The target was the S subunit of a bacterial restriction endonuclease, the component that recognizes DNA sequence in type I restriction systems. Its binding site combined an aromatic patch, a nonpolar helical surface and loops bearing basic and polar side chains.

Target sequence: MEALHGYPSYRPARVHWLGEIPDHWVEKRGKFFFREIDERSQTGEEELLSVSHTTGVTPRSQKNVTMFKAESYVGHKLARRNDIVINTMWAWMSALGVSRDVGIVSPAYGVYRPLNDTDFIPEYLDYLLRTPMLRYEYICRSTGIRSSRLRLYPDKFLDIAFPCPPREEQERMVAFLRAKDGQVRRLIRSKRRVAELASERLKLATYHAIKSPGASEFRLEVATTLVSLNRAGFAGG

The starting design was a 75-residue minibinder with three helices: DEIEIFKIELERMKDILLDIIEDDKNISEKEKDEQIQDAVDHMVDLLLSFLAEFGDNPEKSKSVQKIFVDTLKEI

Predicted structure:
């Protein structure tokens, strides 16, 4: 399918690796679009959210992974619908996105709220935030004392320049991306249940293999789960 | 190539995970378990995303699976 090109004119983006953007697009630092949120749960009973570089922000029950329970979540950060949630230590992998759900996340995460609801369509923003171009910004701006524990802090995230197309162009891009995703999902729907079960089993076995390094049964479980994935023709094959 | 990219990214995830495991003074046991859980989730999601990209290519699929299993042995 031919992409939506052919805008009347272009200009270099402020961020070198973005290349050129159409002249009519707005480009501003994140602080002009978003603000940091630090709201805390009083009970810890809210839906725990998971942050993945592949699926973005989703309810943890939807991912079918449960390793710990709610008592430890008092004081966790609240995220509202359409908030940006960032796993700051994993931002370099784009472990972030726009939440469609109300829930809670670790206090170590970043939560940001759009200053208005007219700048970005939430689904467009979710696609934008996990682009390879913005991943470059997260990699370059993550900082910390230990090189193995870099984090994307609020001042660094809010200093990123974000392109903001007119709303109708955002709608067209979302429709295009949605249609492309729908074609892929139709292909793999019959394998979805097997993939979900294998994913959860693999995560659990891997976690236990790490927590009990001398217990070879968990490494065997990882291997058998991978064999099970191969037999099911995982990966849309 | 995609195999080398997978290896480089997984190795960085391993380094982060080892640093979390070895931290005995800066985080509580609950925080440590949460961070280990995050690291595991990201490592598995990385593997699954590459397996999805490779489709019906059994040579590439076997390669990343072996790298994943070998990396776990190093932990």
């Amino acid at each position: 399918m031919e992409a939506l090109h052919g805008y009347p004119s272009y200009r270099p983006a402020r961020v070198h690796w973005l290349g050129e953007i159409p002249d009519h697009w707005v480009e501003k630092r994140g602080k002009f679009f978003f603000r940091e949120i630090d709201e805390r749960s009083q009970t810890g009973e809210e839906e725990l959210l998971s942050v993945s570089h592949t699926t973005g922000v989703t309810p943890r029950s939807q991912k079918n992974v449960t390793m710990f329970k709610a008592e430890s979540y008092v004081g966790h950060k609240l995220a509202r619908r359409n908030d940006i949630v960032i796993n700051t230590m994993w931002a370099w992998m784009s472990a972030l996105g726009v939440s469609r759900d109300v829930g809670i996340v670790s206090p170590a995460y970043g939560v940001y709220r759009p200053l208005n609801d007219t700048d970005f369509i939430p689904e467009y923003l979710d696609y934008l935030l996990r682009t390879p171009m913005l991943r470059y910004e997260y990699i370059c701006r993550s900082t910390g004392i230990r090189s193995s524990r870099l984090r994307l802090y609020p001042d660094k995230f809010l200093d990123i320049a974000f392109p903001c197309p007119p709303r109708e162009e955002q709608e067209r891009m979302v429709a295009f991306l949605r249609a492309k995703d729908g074609q892929v999902r139709r292909l793999i729907r019959s394998k979805r249940r097997v993939a979900e079960l294998a994913s959860e089993r693999l995560k659990l076995a891997t976690y236990h293999a790490i927590k009990s390094p001398g217990a070879s049964e968990f490494r065997l479980e990882v291997a058998t789960t991978l064999v099970s994935l191969n037999r099911a023709g995982f990966a849309g094959g | 190539d995609e195999i080398e990219i997978f290896k480089i990214e997984l190795e960085r995830m391993k380094d982060i995970l080892l640093d979390i495991i070895e931290d005995d003074k800066n985080i509580s046991e609950k925080e440590k378990d949460e961070q280990i859980q995050d690291a595991v989730d990201h490592m598995v999601d990385l593997l699954l995303s590459f397996l999805a990209e490779f489709g019906d290519n059994p040579e590439k699929s076997k390669s990343v699976q072996k790298i994943f299993v070998d990396t776990l042995k190093e932990i």

All structures and binding effects described here were computational predictions, with no experimental measurement behind them. Each mutant was built on the best design so far, the incumbent, and compared with it.

## Mutant 1: R12A/L48V

R12, in the binder's first helix, lay against target W92, and L48, in the second, against target S199. The predicted effect of R12A/L48V on binding was a reduction, and the starting design remained the incumbent. A12 still met W92, but V48 only grazed target S199 and L229. The shorter side chains may have filled the interface less well.

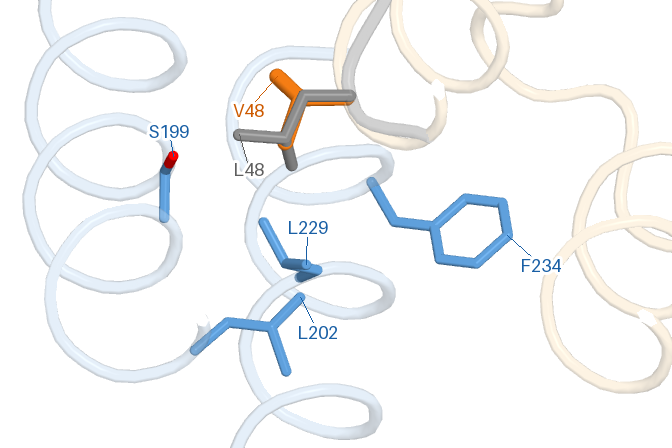
L48V near target S199 and L229, with the old side chain gray, the new one orange and target residues blue. Only one of the repeated predictions is pictured each time, with dashes for its possible hydrogen bonds; the discussion ignores those that don't recur across predictions.

## Mutant 2: E9I/H42Q

E9, in the first helix, touched target M93 and formed a salt bridge with target R135; H42, in the second, rested on target W90. Together the replacements raised predicted affinity, making this mutant the incumbent. I9 kept only the M93 contact. Q42 retained W90 and added hydrogen bonds to target H53 and the backbone of V51 and H53, while binder E34 gained one to target H76. Glutamine's flexible amide plausibly suited this polar site, although neither replacement was tested alone.

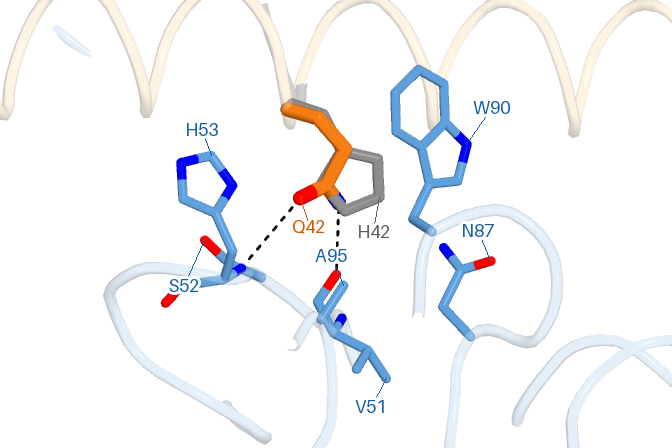
H42Q among target V51, H53 and W90.

## Mutant 3: I21K/K30Q

I21, in the first helix, scarcely reached target I210. K30, in the second, touched target S72 and hydrogen-bonded to its backbone. I21K/K30Q was predicted to enhance affinity and was carried forward. K21 lay along I210 and bonded to its backbone; Q30 kept the S72 bond and settled against target F68 and A70. Each combined packing with hydrogen bonding, so either could have contributed.

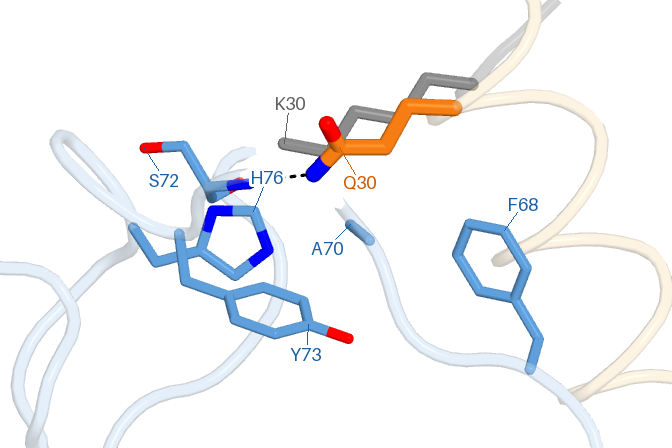
K30Q beside target F68, A70 and S72.

## Mutant 4: L46F/V69I

L46, in the second helix, brushed target H53 and M93, and V69, in the third, brushed target V222 and L226. The pair was likely a wash and was not kept. F46 packed against M93 and I69 against target A223 and L226, but binder I9 lost M93, perhaps offsetting these gains.

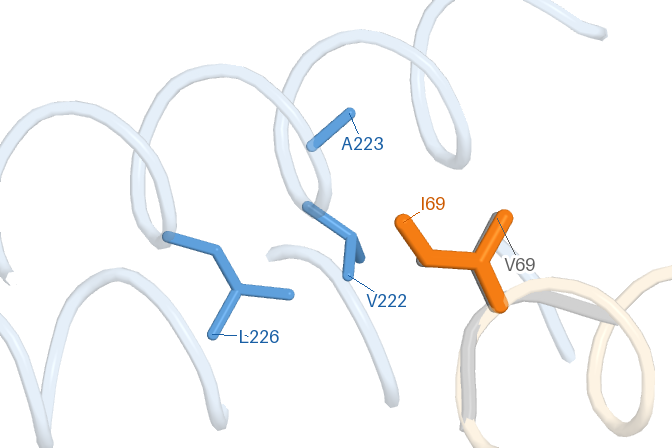
V69I facing target V222, A223 and L226.

## Mutant 5: L46F/K60N

The lightly engaged L46 was replaced alongside K60, a third-helix residue without lasting target contact. The computed effect on binding was neutral, leaving the incumbent in place. N60 was similarly detached, and F46 again gained target M93 as binder I9 lost it, suggesting an exchange of contacts.

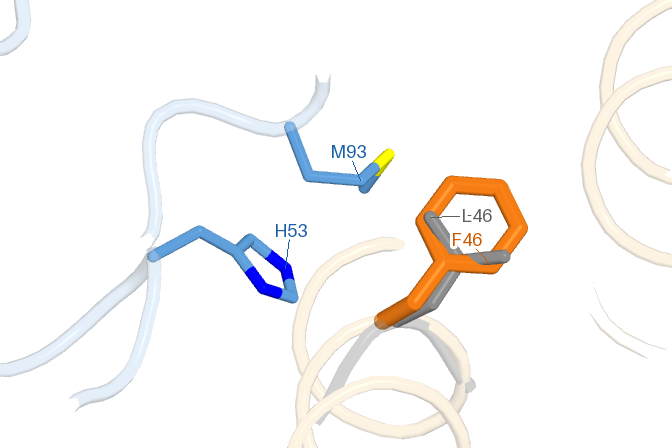
L46F near target H53 and M93.

## Mutant 6: N26T/L46F

Binder N26 sat in a loop with no persistent target contact, and L46 just reached target H53 and M93. Predicted affinity was essentially unchanged, and the incumbent stood. T26 skimmed target R149, F46 met M93, and binder G55 lost its backbone bond to target G236. With three different partners, the added ring at position 46 had brought no evident benefit.

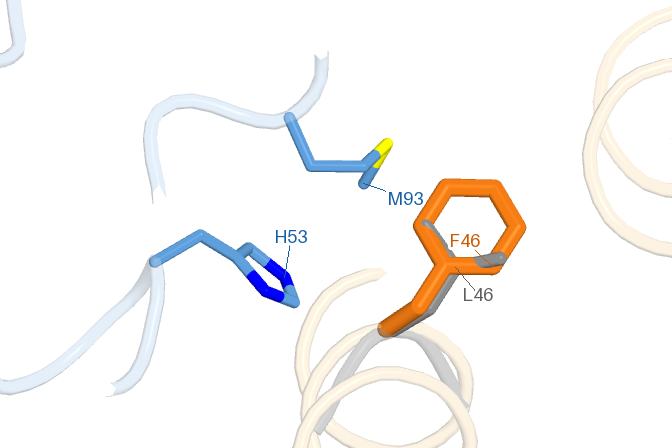
L46F with target H53 and M93.

## Mutant 7: D33E/S61Q

D33, in the second helix, touched target F68 and paired with target K211; S61, in the third, hydrogen-bonded to the backbone of target A235. D33E/S61Q was predicted to preserve affinity and was set aside. The longer E33 kept both partners and added a hydrogen bond to target Y207. Losses may have balanced this: Q61 gave up A235, binder Q37 and D41 lost target R60, and binder G55 lost target G236.

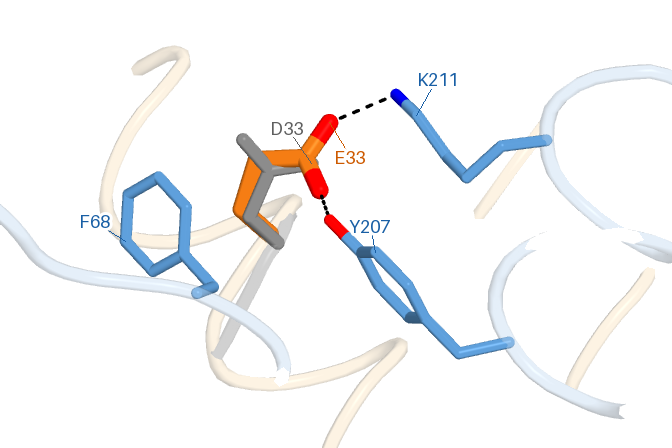
D33E among target F68, Y207 and K211.

## Mutant 8: G55E/L72I

Binder G55, in a loop, bonded backbone to backbone with target G236. L72, in the third helix, lay against target T206, I210 and V222. The modelled result was a tie, so the incumbent stayed. E55 kept the bond, which required no particular side chain. I72 retained only T206, and the contacts did not explain why this cost so little.

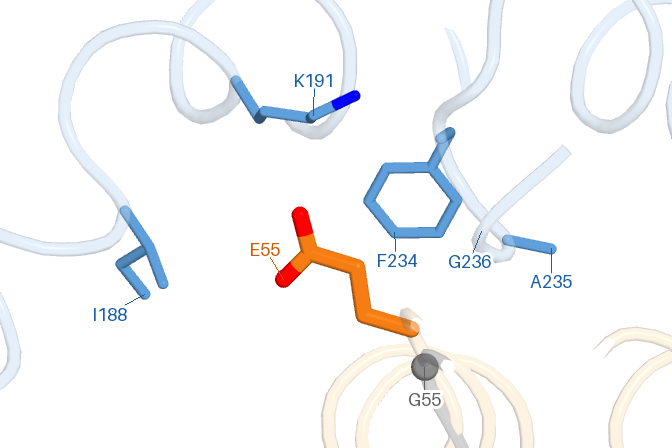
G55E near target F234, A235 and G236.

## Mutant 9: K21R/A52Y

Binder K21 packed and hydrogen-bonded at target I210, while A52, in the second helix, barely reached target F234. The predicted effect was neutral, and neither replacement was adopted. R21 kept the bond without the packing, and Y52 extended to target V184 and I188. One change may have offset the other, or both may have mattered little.

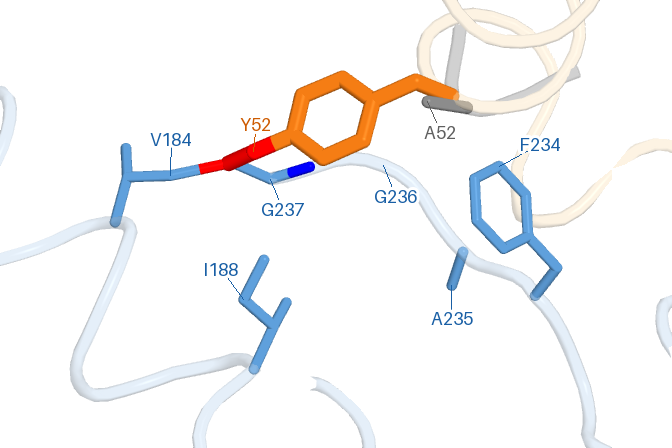
A52Y near target V184, I188 and F234.

## Mutant 10: I20Y/D56N

I20, in the first helix, rested on target M89, and binder loop residue D56 grazed target G236. These replacements lowered predicted affinity and were discarded. Y20 and N56 had the same partners as before, so the contacts offered no explanation.

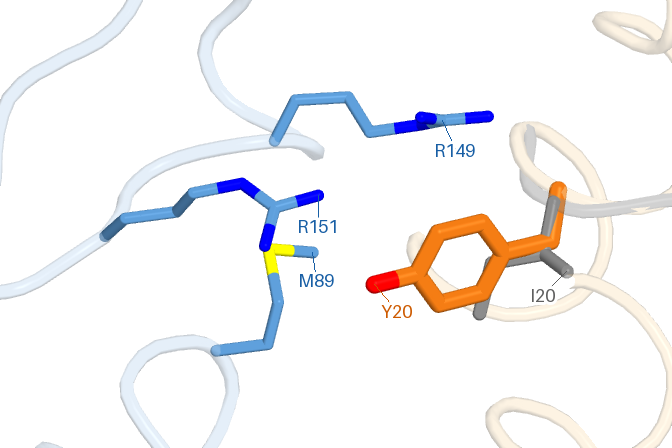
I20Y beside target M89, R149 and R151.

## Mutant 11: L17F/E34F

L17, in the first helix, touched target I210. E34, in the second, lay against target F68 and hydrogen-bonded to target H76. L17F/E34F was predicted to reduce affinity sharply and was rejected. F17 still met I210, but F34 exchanged both partners for target S106 and Y109, and binder Q37 shifted from target R60 toward F68. The lost hydrogen bond or the bulk of either ring could have been responsible.

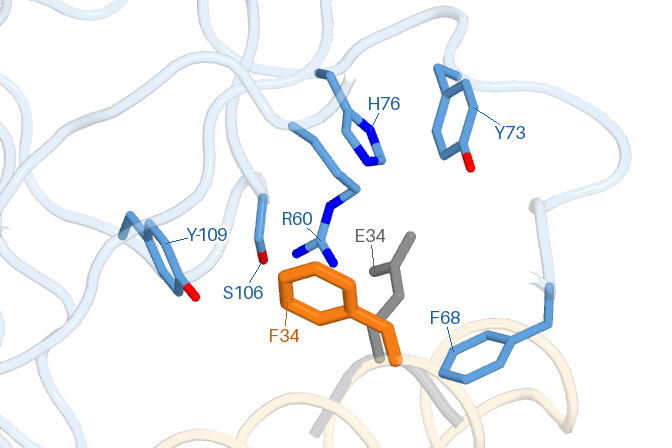
E34F among target F68, H76, S106 and Y109.

## Mutant 12: D33E/Q65V

Binder D33 engaged target F68 and K211, while Q65, in the third helix, touched target L226 and hydrogen-bonded to target N230. This mutant was likely no better or worse, and the incumbent held. V65 kept L226 but lacked an amide for N230. E33 again reached target Y207, and the contacts with target R60 and G236 again disappeared, suggesting a recurring trade.

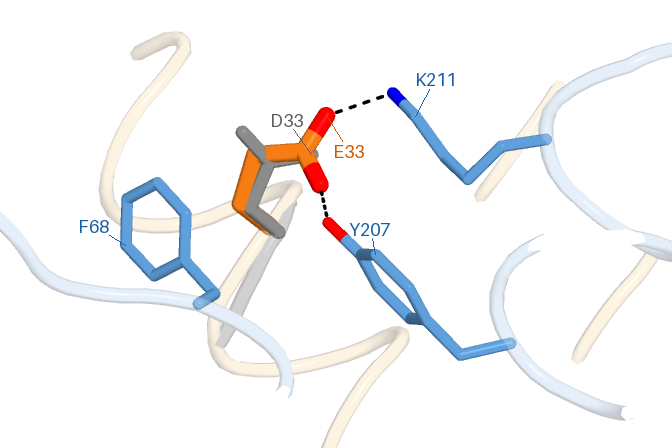
D33E beside target F68, Y207 and K211.

## Mutant 13: E34L/F54W

Binder E34 contacted target F68 and H76, and F54, in the second helix, only brushed target A235. The computed effect was a reduction in binding, so the pair was dropped. W54 remained peripheral. L34 preserved the F68 packing but could not hydrogen-bond to H76, and binder Q37 lost target R60. Both nonpolar replacements at position 34 had now accompanied a decline, hinting that its polar group mattered.

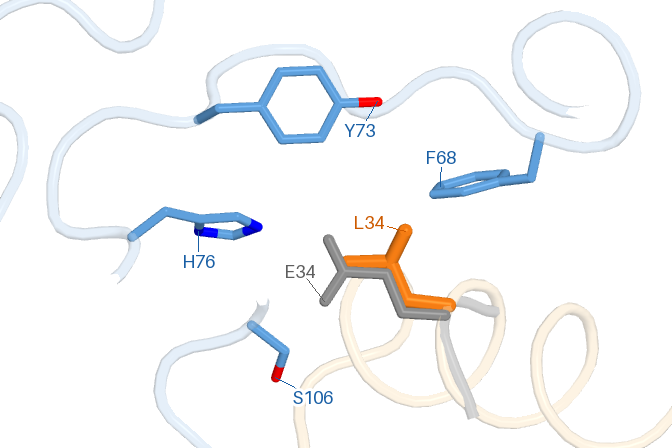
E34L near target F68 and H76.

## Mutant 14: M13L/D19E

In the first helix, M13 spanned target W90, W92 and M93, and D19 formed salt bridges with target R146 and R149. Predicted affinity fell, and the incumbent was retained. L13 lost W92, while E19 gained a hydrogen bond to target S148 but lost R146. Although both replacements were conservative, the original shapes apparently fitted better in at least one place.

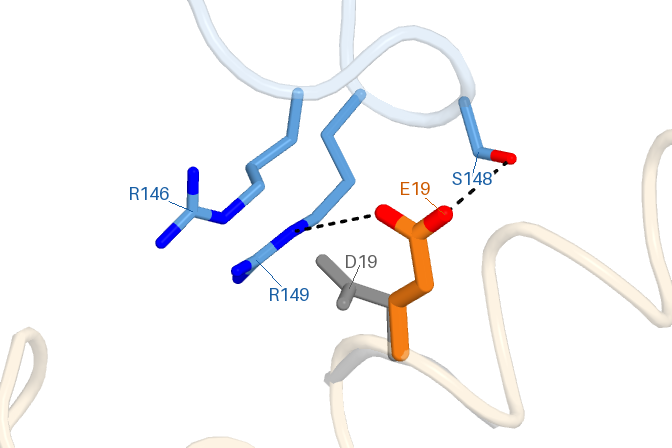
D19E facing target R146, S148 and R149.

## Mutant 15: D19R/L46A

Binder D19 paired with target R146 and R149, and L46 lightly touched target H53 and M93. D19R/L46A was predicted to weaken binding and was not kept. R19 put a positive charge beside both arginines, probably turning attraction into repulsion. A46 only grazed H53, and binder I9 lost target W92, so the charge reversal may not have acted alone.

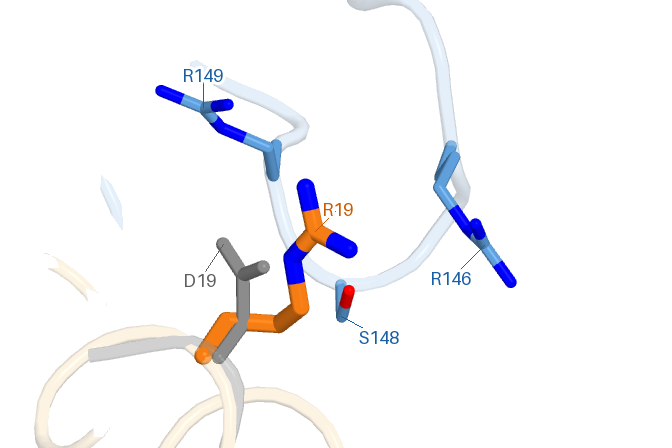
D19R facing target R146, S148 and R149.

## What the predictions favored

The best design was mutant 3, which carried E9I/I21K/K30Q/H42Q and had a confidently predicted interface.

Final sequence: DEIEIFKIILERMKDILLDIKEDDKNISEQEKDEQIQDAVDQMVDLLLSFLAEFGDNPEKSKSVQKIFVDTLKEI

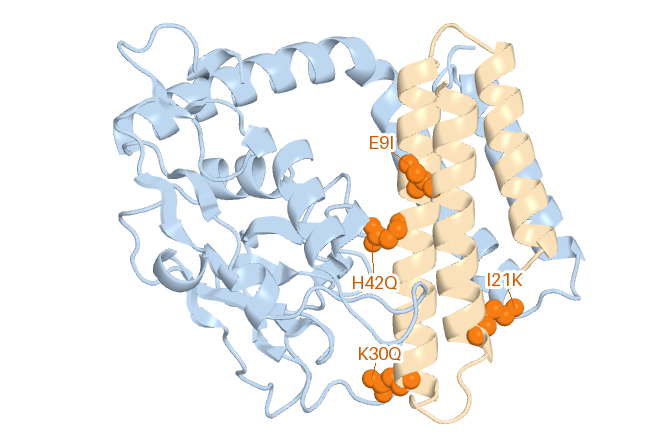
The final complex, with the target pale blue, the binder pale orange and side chains differing from the start as orange spheres.

The predictions favored nonpolar binder residues I9, M13 and I16 over the target patch of W90, W92 and M93, with V40, V44, L48 and L72 along the target's helical surface. Acidic binder residues complemented the basic sites: D19 at target R146 and R149, D33 at target K211, and D41 and D45 at target K203. Flexible polar side chains supplied both packing and hydrogen bonds, with Q42 at target V51 and H53, Q30 at target S72, E34 at target H76 and K21 at target I210.

Because replacements came in pairs, individual preferences remained inferences. The predictions argued against a positive charge at binder position 19 and nonpolar residues at 34, and more tentatively against trimming 12 or 48, leucine at 13, or aromatic rings at 17 or 20. Extra bulk at 46 or 52 added contacts without improving predicted binding.